# Fitting a minibinder to a Trp operon repressor family protein

How can a binder grip a surface that offers little hydrophobic area? This site, on a Trp operon repressor family protein from Eubacteriaceae, sets an exposed phenylalanine beside small serines and threonines and a stretch of positively charged side chains. Any polar group that a binder covers gives up water and needs something in return.

Target sequence: MNKENFDLLLKCLSALESTDETLSFLEDLCTIKEIEDMQHRLEIAQGLFNGKTFSEVQEITGASSTTVSRVSRCLKYGTGYKTILEKIK

Starting minibinder, 93 residues: SNNYTRRERREIIKVLRVVAKILELIIAPLFKIFARLQDRLKRLEEERERNGPSRRVEREIRITQIQIEIVEIPLDIVIDMLDRTEDRIAELQ

Predicted complex (target, then binder):
Amino acid sequence: MNKENFDLLLKCLSALESTDETLSFLEDLCTIKEIEDMQHRLEIAQGLFNGKTFSEVQEITGASSTTVSRVSRCLKYGTGYKTILEKIK
Amino acid sequence: SNNYTRRERREIIKVLRVVAKILELIIAPLFKIFARLQDRLKRLEEERERNGPSRRVEREIRITQIQIEIVEIPLDIVIDMLDRTEDRIAELQ
């Protein structure tokens, strides 16, 4: 993805300073379903990052094989989940 | 896409949703195999950590890694096909 195409979004996300402020922004910007889906993917990523097996993560989160596969690929090939999950340890 | 009526777009979306469902049905058993192999690799790596390397354990790790690489190919392809199908549905809505 091209960083320049999403400059406003990235500036807004980077300006958030608390969980309350972040929740207020996400509630205005997103549908509840979109927020729930993001939370769900982060739970999967956190489980895998912390060394749970794929089967354990599926059982705990109830996630589909497709969703766990997509998150697992992002953890393997990307840096976004790893960077953030390390920070919030 | 530019030449489709609203009725034609709805019919194409119906077909694409069937395709997406079929792709998800293919992903499930591929992921199950992938997950089992990853669990096996984890157990082998834990055995190596506890007991030190051995010829058998190193061989089984290599074989399991190759099996993971093999199953990842069709799994990656089908997920990419699903992503493109969902993108096409979104474009037509």

Every structure and every change in binding described here is a computed prediction, not a measurement. Each variant is made from the working design, the best so far, and compared with it. All substitutions are in the binder.

## The two helices facing the target

Q: Binder D80, on helix 2, has no steady contact with the target. What does D80L do?

A: The variant ranks about the same and is not kept. Leucine finds no partner either, which probably explains the tie.

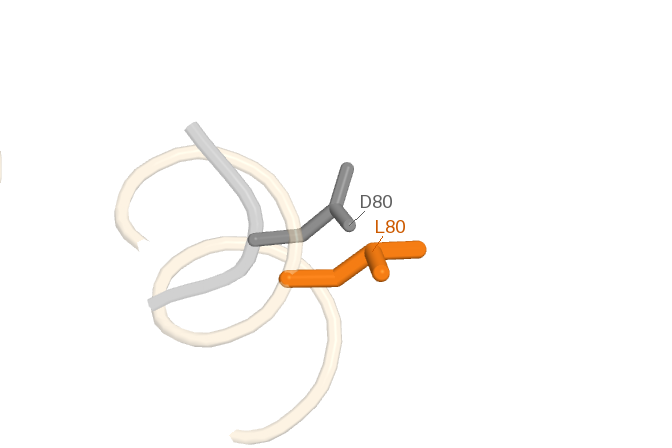
D80L, with no target residue near enough to draw; close-ups show old side chains in gray, new ones in orange and target residues in blue. Each close-up shows one of several predicted models, with close polar atoms joined by dashes; a bond that most other predictions lack is treated as absent in the text.

Q: F31, on helix 1, nestles among target F54, Q58, S65, V68 and S69, while I79, on helix 2, lies against target S69 and R73. How does F31L with I79Y fare?

A: It ranks worse and is dropped. The binder cannot be placed reliably, so contacts offer no explanation.

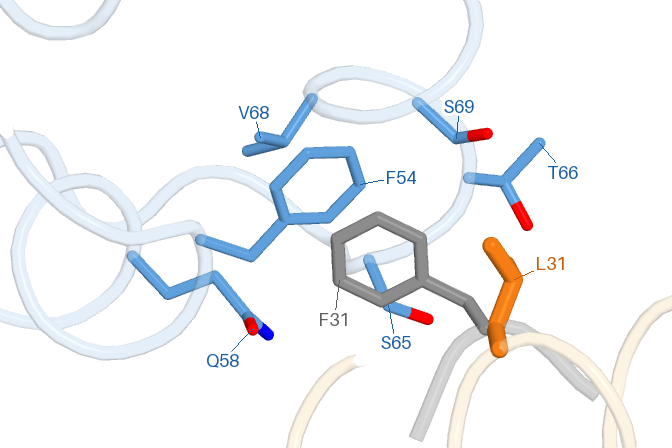
F31L among target F54, Q58, S65, T66, V68 and S69.

Q: What if that same ring is replaced through F31V, together with L75R at a helix 2 position that grazes target S69?

A: Predicted affinity is lower, so the working design stands. V31 retains only target F54 and S65, and R75 just brushes F54 and S72. Valine may underfill the ring's space, though arginine could share the blame.

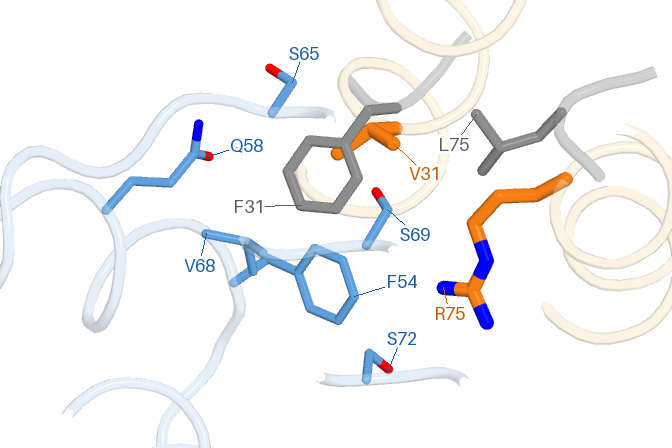
F31V and L75R with target F54, Q58, S65, V68, S69 and S72.

Q: Q38, on helix 1, rests on target F54, and L75 skims target S69. What follows from Q38I with L75S?

A: The predicted effect is negative, and neither is kept. I38 still meets F54, while S75 hardly reaches target R73. A branched side chain may fit poorly at 38, or serine may supply too little nonpolar surface at 75.

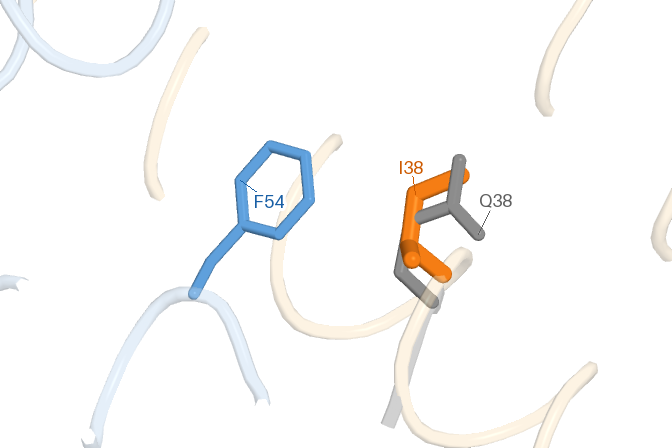
Q38I beside target F54.

## The basic stretch, the aromatic patch and their surroundings

Q: On helix 2, E72 and D83 form salt bridges with target K76 and R70, respectively. What do E72K and D83R do?

A: The variant ranks far worse and is discarded. No dependable binding arrangement emerges. Repulsion between positive charges is a likely cause, but the two reversals cannot be separated.

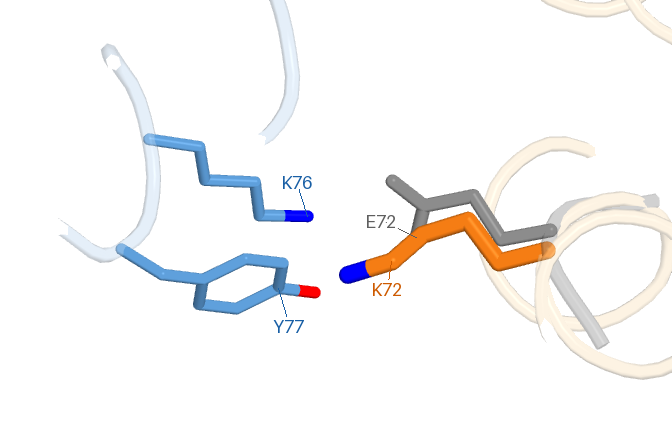
E72K near target K76 and Y77, with the variant laid onto the earlier design's pose.

Q: F31 occupies the patch around target F54, and E86, on helix 2, pairs with target R70. How does F31Y with E86L compare?

A: The pair is computed to be unfavorable and is left behind. Y31 hydrogen-bonds to target Q58 but loses S69, and L86 only grazes R70. The cost could lie in accommodating the hydroxyl or in placing leucine beside a charge.

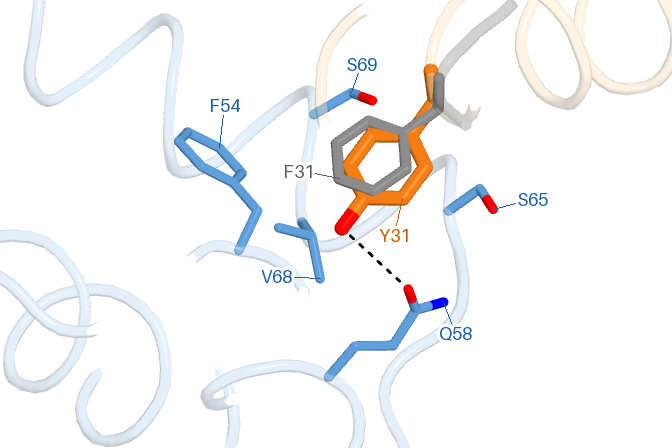
F31Y among target F54, Q58, S65, V68 and S69.

Q: I66, on helix 2, makes no lasting target contact. Does I66R matter?

A: Predicted affinity is essentially unchanged, and I66 stays. Arginine also appears to sit outside the interface.

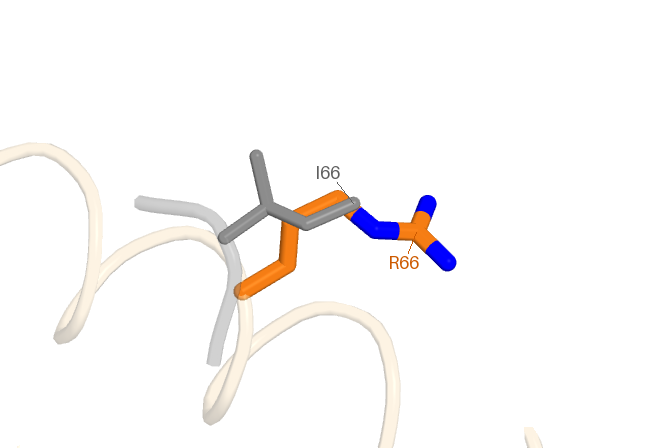
I66R, with no target residue close enough to show.

Q: A35, on helix 1, touches target F54. What comes of A35M?

A: It is expected to reduce affinity and is not adopted. Methionine reaches target F54 and Q58, and binder L82 settles against target R70. These added contacts do not explain the loss; crowding near F54 is one possibility.

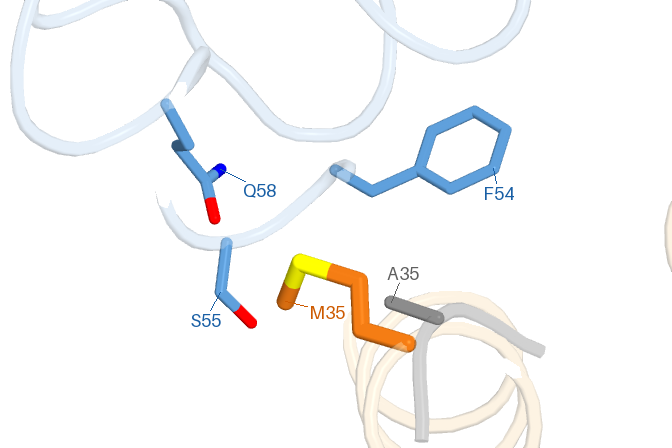
A35M with target F54, S55 and Q58.

Q: E24, on helix 1, lightly touches target T66, while L82, on helix 2, skims T66 and R70. What is the effect of E24Q with L82I?

A: The variant ranks worse and is set aside. Q24 gains a hydrogen bond to T66 and I82 sits against it, so the contacts leave the decline unexplained.

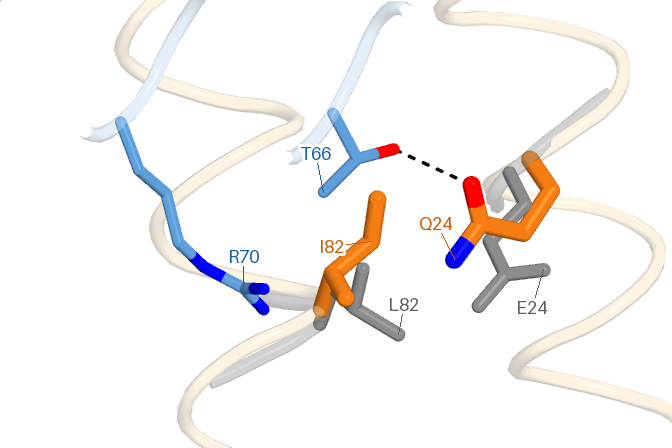
L82I and E24Q with target T66 and R70.

Q: D39, on helix 1, contacts target T53 and hydrogen-bonds to S55; I79 meets target S69 and R73. What happens with D39L and I79Y?

A: Predicted affinity is far lower, so both are rejected. The modelled complex is too uncertain to read. Leucine cannot make the hydrogen bond, and tyrosine may be too bulky at 79: both variants containing it lose ground, though neither isolates it.

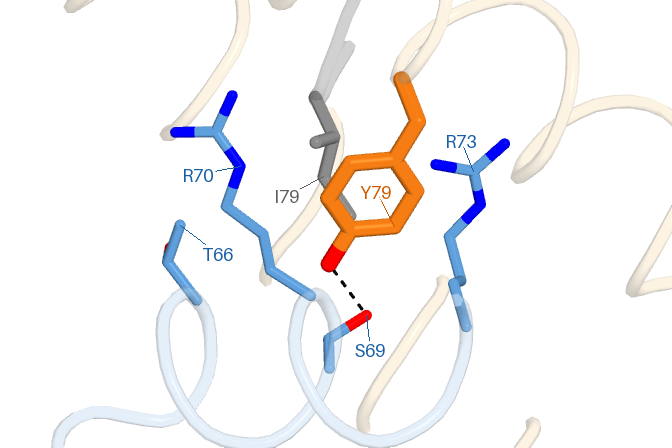
I79Y with target T66, S69, R70 and R73.

Q: A28, on helix 1, brushes target S65, and I77, on helix 2, has no regular target partner. How do A28V and I77A fare?

A: The predicted effect is neutral, and the starting sequence remains the working design. Both positions stay peripheral, which may be why. Binder D80 gains a salt bridge to target R73 without evident benefit.

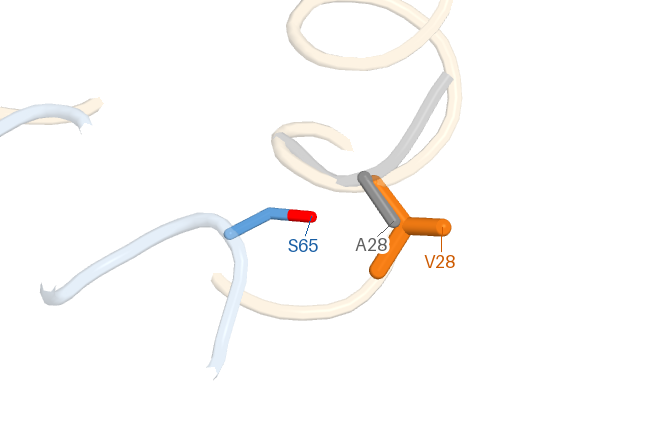
A28V beside target S65.

Q: D76, on helix 2, forms a salt bridge with target R73, and I79 lies against target S69 and R73. What does D76Y with I79T do?

A: This variant ranks better and becomes the working design. Y76 hydrogen-bonds to target S72 and spreads across S72, R73, K76 and Y77. T79 hydrogen-bonds to target S69 and touches R70. Among other shifts, binder K42 pairs with target E56, and binder A35 leaves F54.

Tyrosine plausibly repays the lost salt bridge by covering the nonpolar stems of the basic side chains, while compact threonine suits a neighboring serine. Neither can be credited alone.

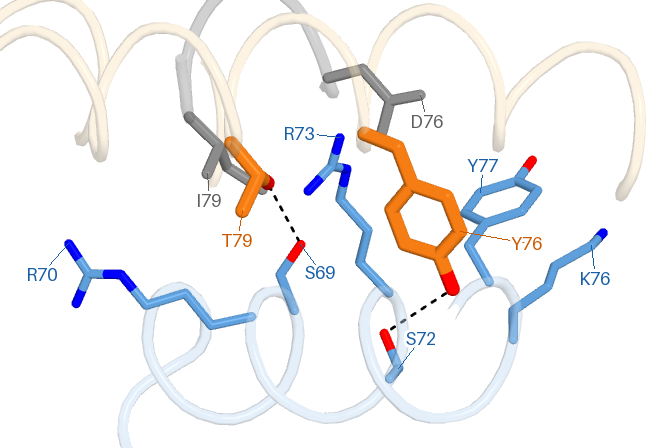
D76Y and I79T with target S69, R70, S72, R73, K76 and Y77.

## Around target K76, F54 and E56

Q: E72 now lies along target K76 as well as pairing with its charge. What does E72M bring?

A: The substitution is computed to be favorable and is carried forward. M72 stays against K76 without the salt bridge. Binder Q38 gains contact with target T53 and a hydrogen bond to the F54 backbone, while binder F31 loses S69 and binder K42 loses G51 and T53. An exposed salt bridge may be worth little here, and the gain could come from this resettling.

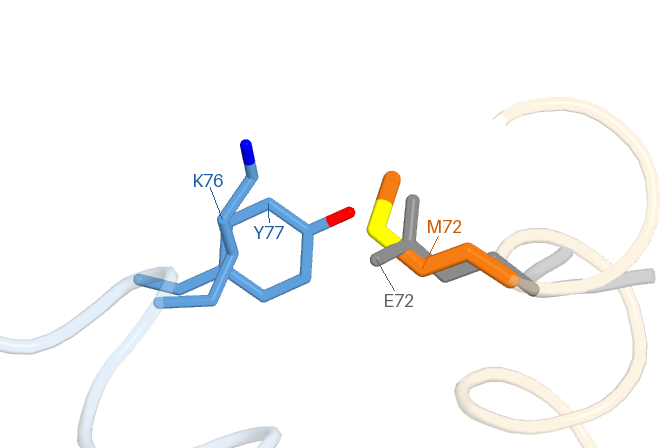
E72M beside target K76 and Y77.

Q: On helix 1, A28 now has no steady target contact, and F34 leans on target F54. How does A28P with F34A compare?

A: Predicted affinity is higher, and both join the working design. P28 grazes target S65, and A34 still touches F54. Binder M72 and L75 now meet F54 too, and binder I27 meets target T66. M72 leaves K76, and T79 loses its hydrogen bond to S69. Removing the ring may let helix 2 close around F54, although proline could also contribute by bending helix 1.

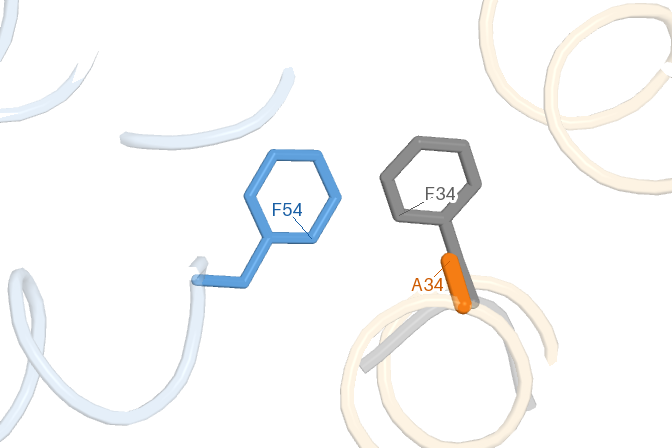
F34A beside target F54.

Q: With M72 resting on target F54, what does the reversal M72E do?

A: The ranking hardly moves, so methionine stays. Glutamate restores the salt bridge with target K76, suggesting that the two interactions are worth about the same in this setting.

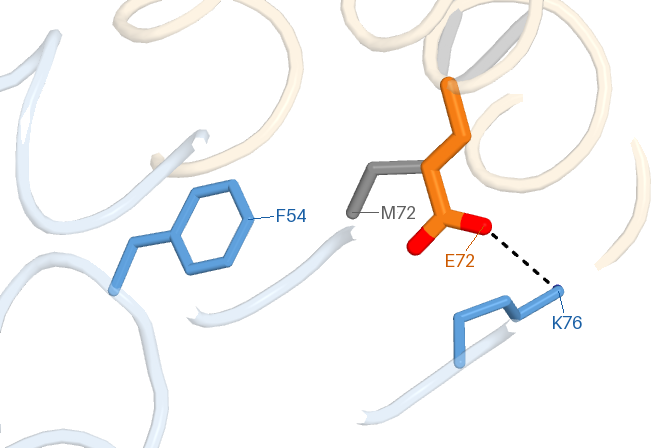
M72E with target F54 and K76.

Q: K42, on helix 1, forms a salt bridge with target E56, as E86 does with target R70. What results from K42R with E86K?

A: The pair is computed to be neutral and is not kept. R42 holds the E56 bridge and hydrogen-bonds to the backbone of target G51, while K86 has no stable partner. Either the bridge from 86 matters little, or R42 offsets its loss.

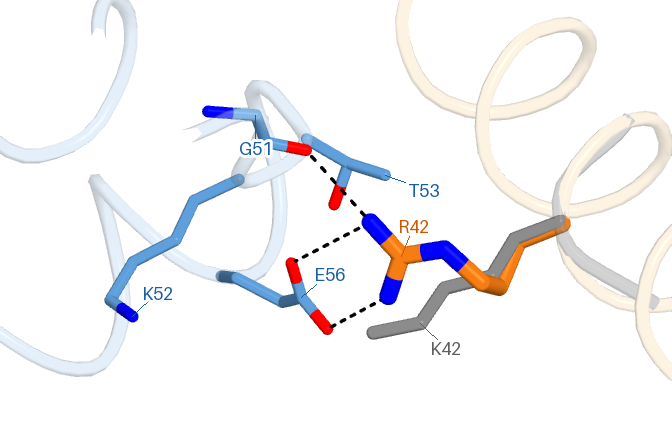
K42R with target G51, K52, T53 and E56.

## The whole interface

The best design carries A28P, F34A, E72M, D76Y and I79T. It ranks far better than the start, and its interface is predicted with confidence.

Final sequence: SNNYTRRERREIIKVLRVVAKILELIIPPLFKIAARLQDRLKRLEEERERNGPSRRVEREIRITQIQIEIVMIPLYIVTDMLDRTEDRIAELQ

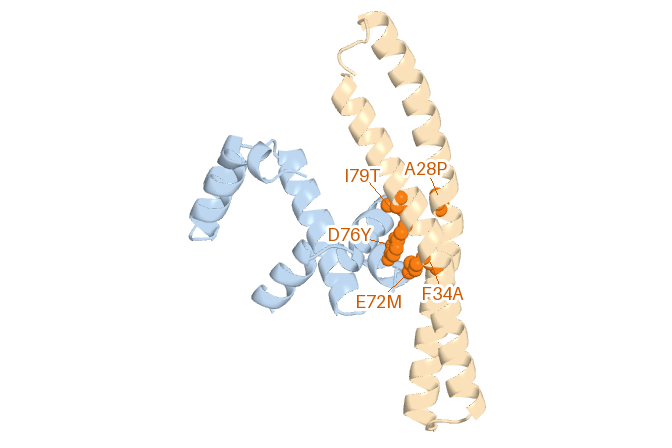
The final complex, with the target in pale blue, the binder in pale orange and side chains that differ from the start as orange spheres.

Around target F54, the predictions favor a close, uncrowded fit: phenylalanine at binder position 31, alanine at 35, alanine at 34 (tested only with proline at 28), glutamine at 38 and leucine at 75. Position 72 accepts methionine or glutamate in the final setting. Nearby, binder D39 supplies hydrogen bonds to target T53 and S55, and a positive side chain at 42 meets target E56.

Along the basic stretch, they favor tyrosine at 76 together with threonine at 79. Binder D80 and D83 pair with target R73 and R70, though the acid at 80 is replaceable in the starting design, and the one at 86 may be dispensable.

The predictions argue against lengthening 35. With less certainty, because the substitutions come in pairs, they also disfavor replacing F31, putting leucine at 39 or a bulky ring at 79, and making 72 and 83 positive.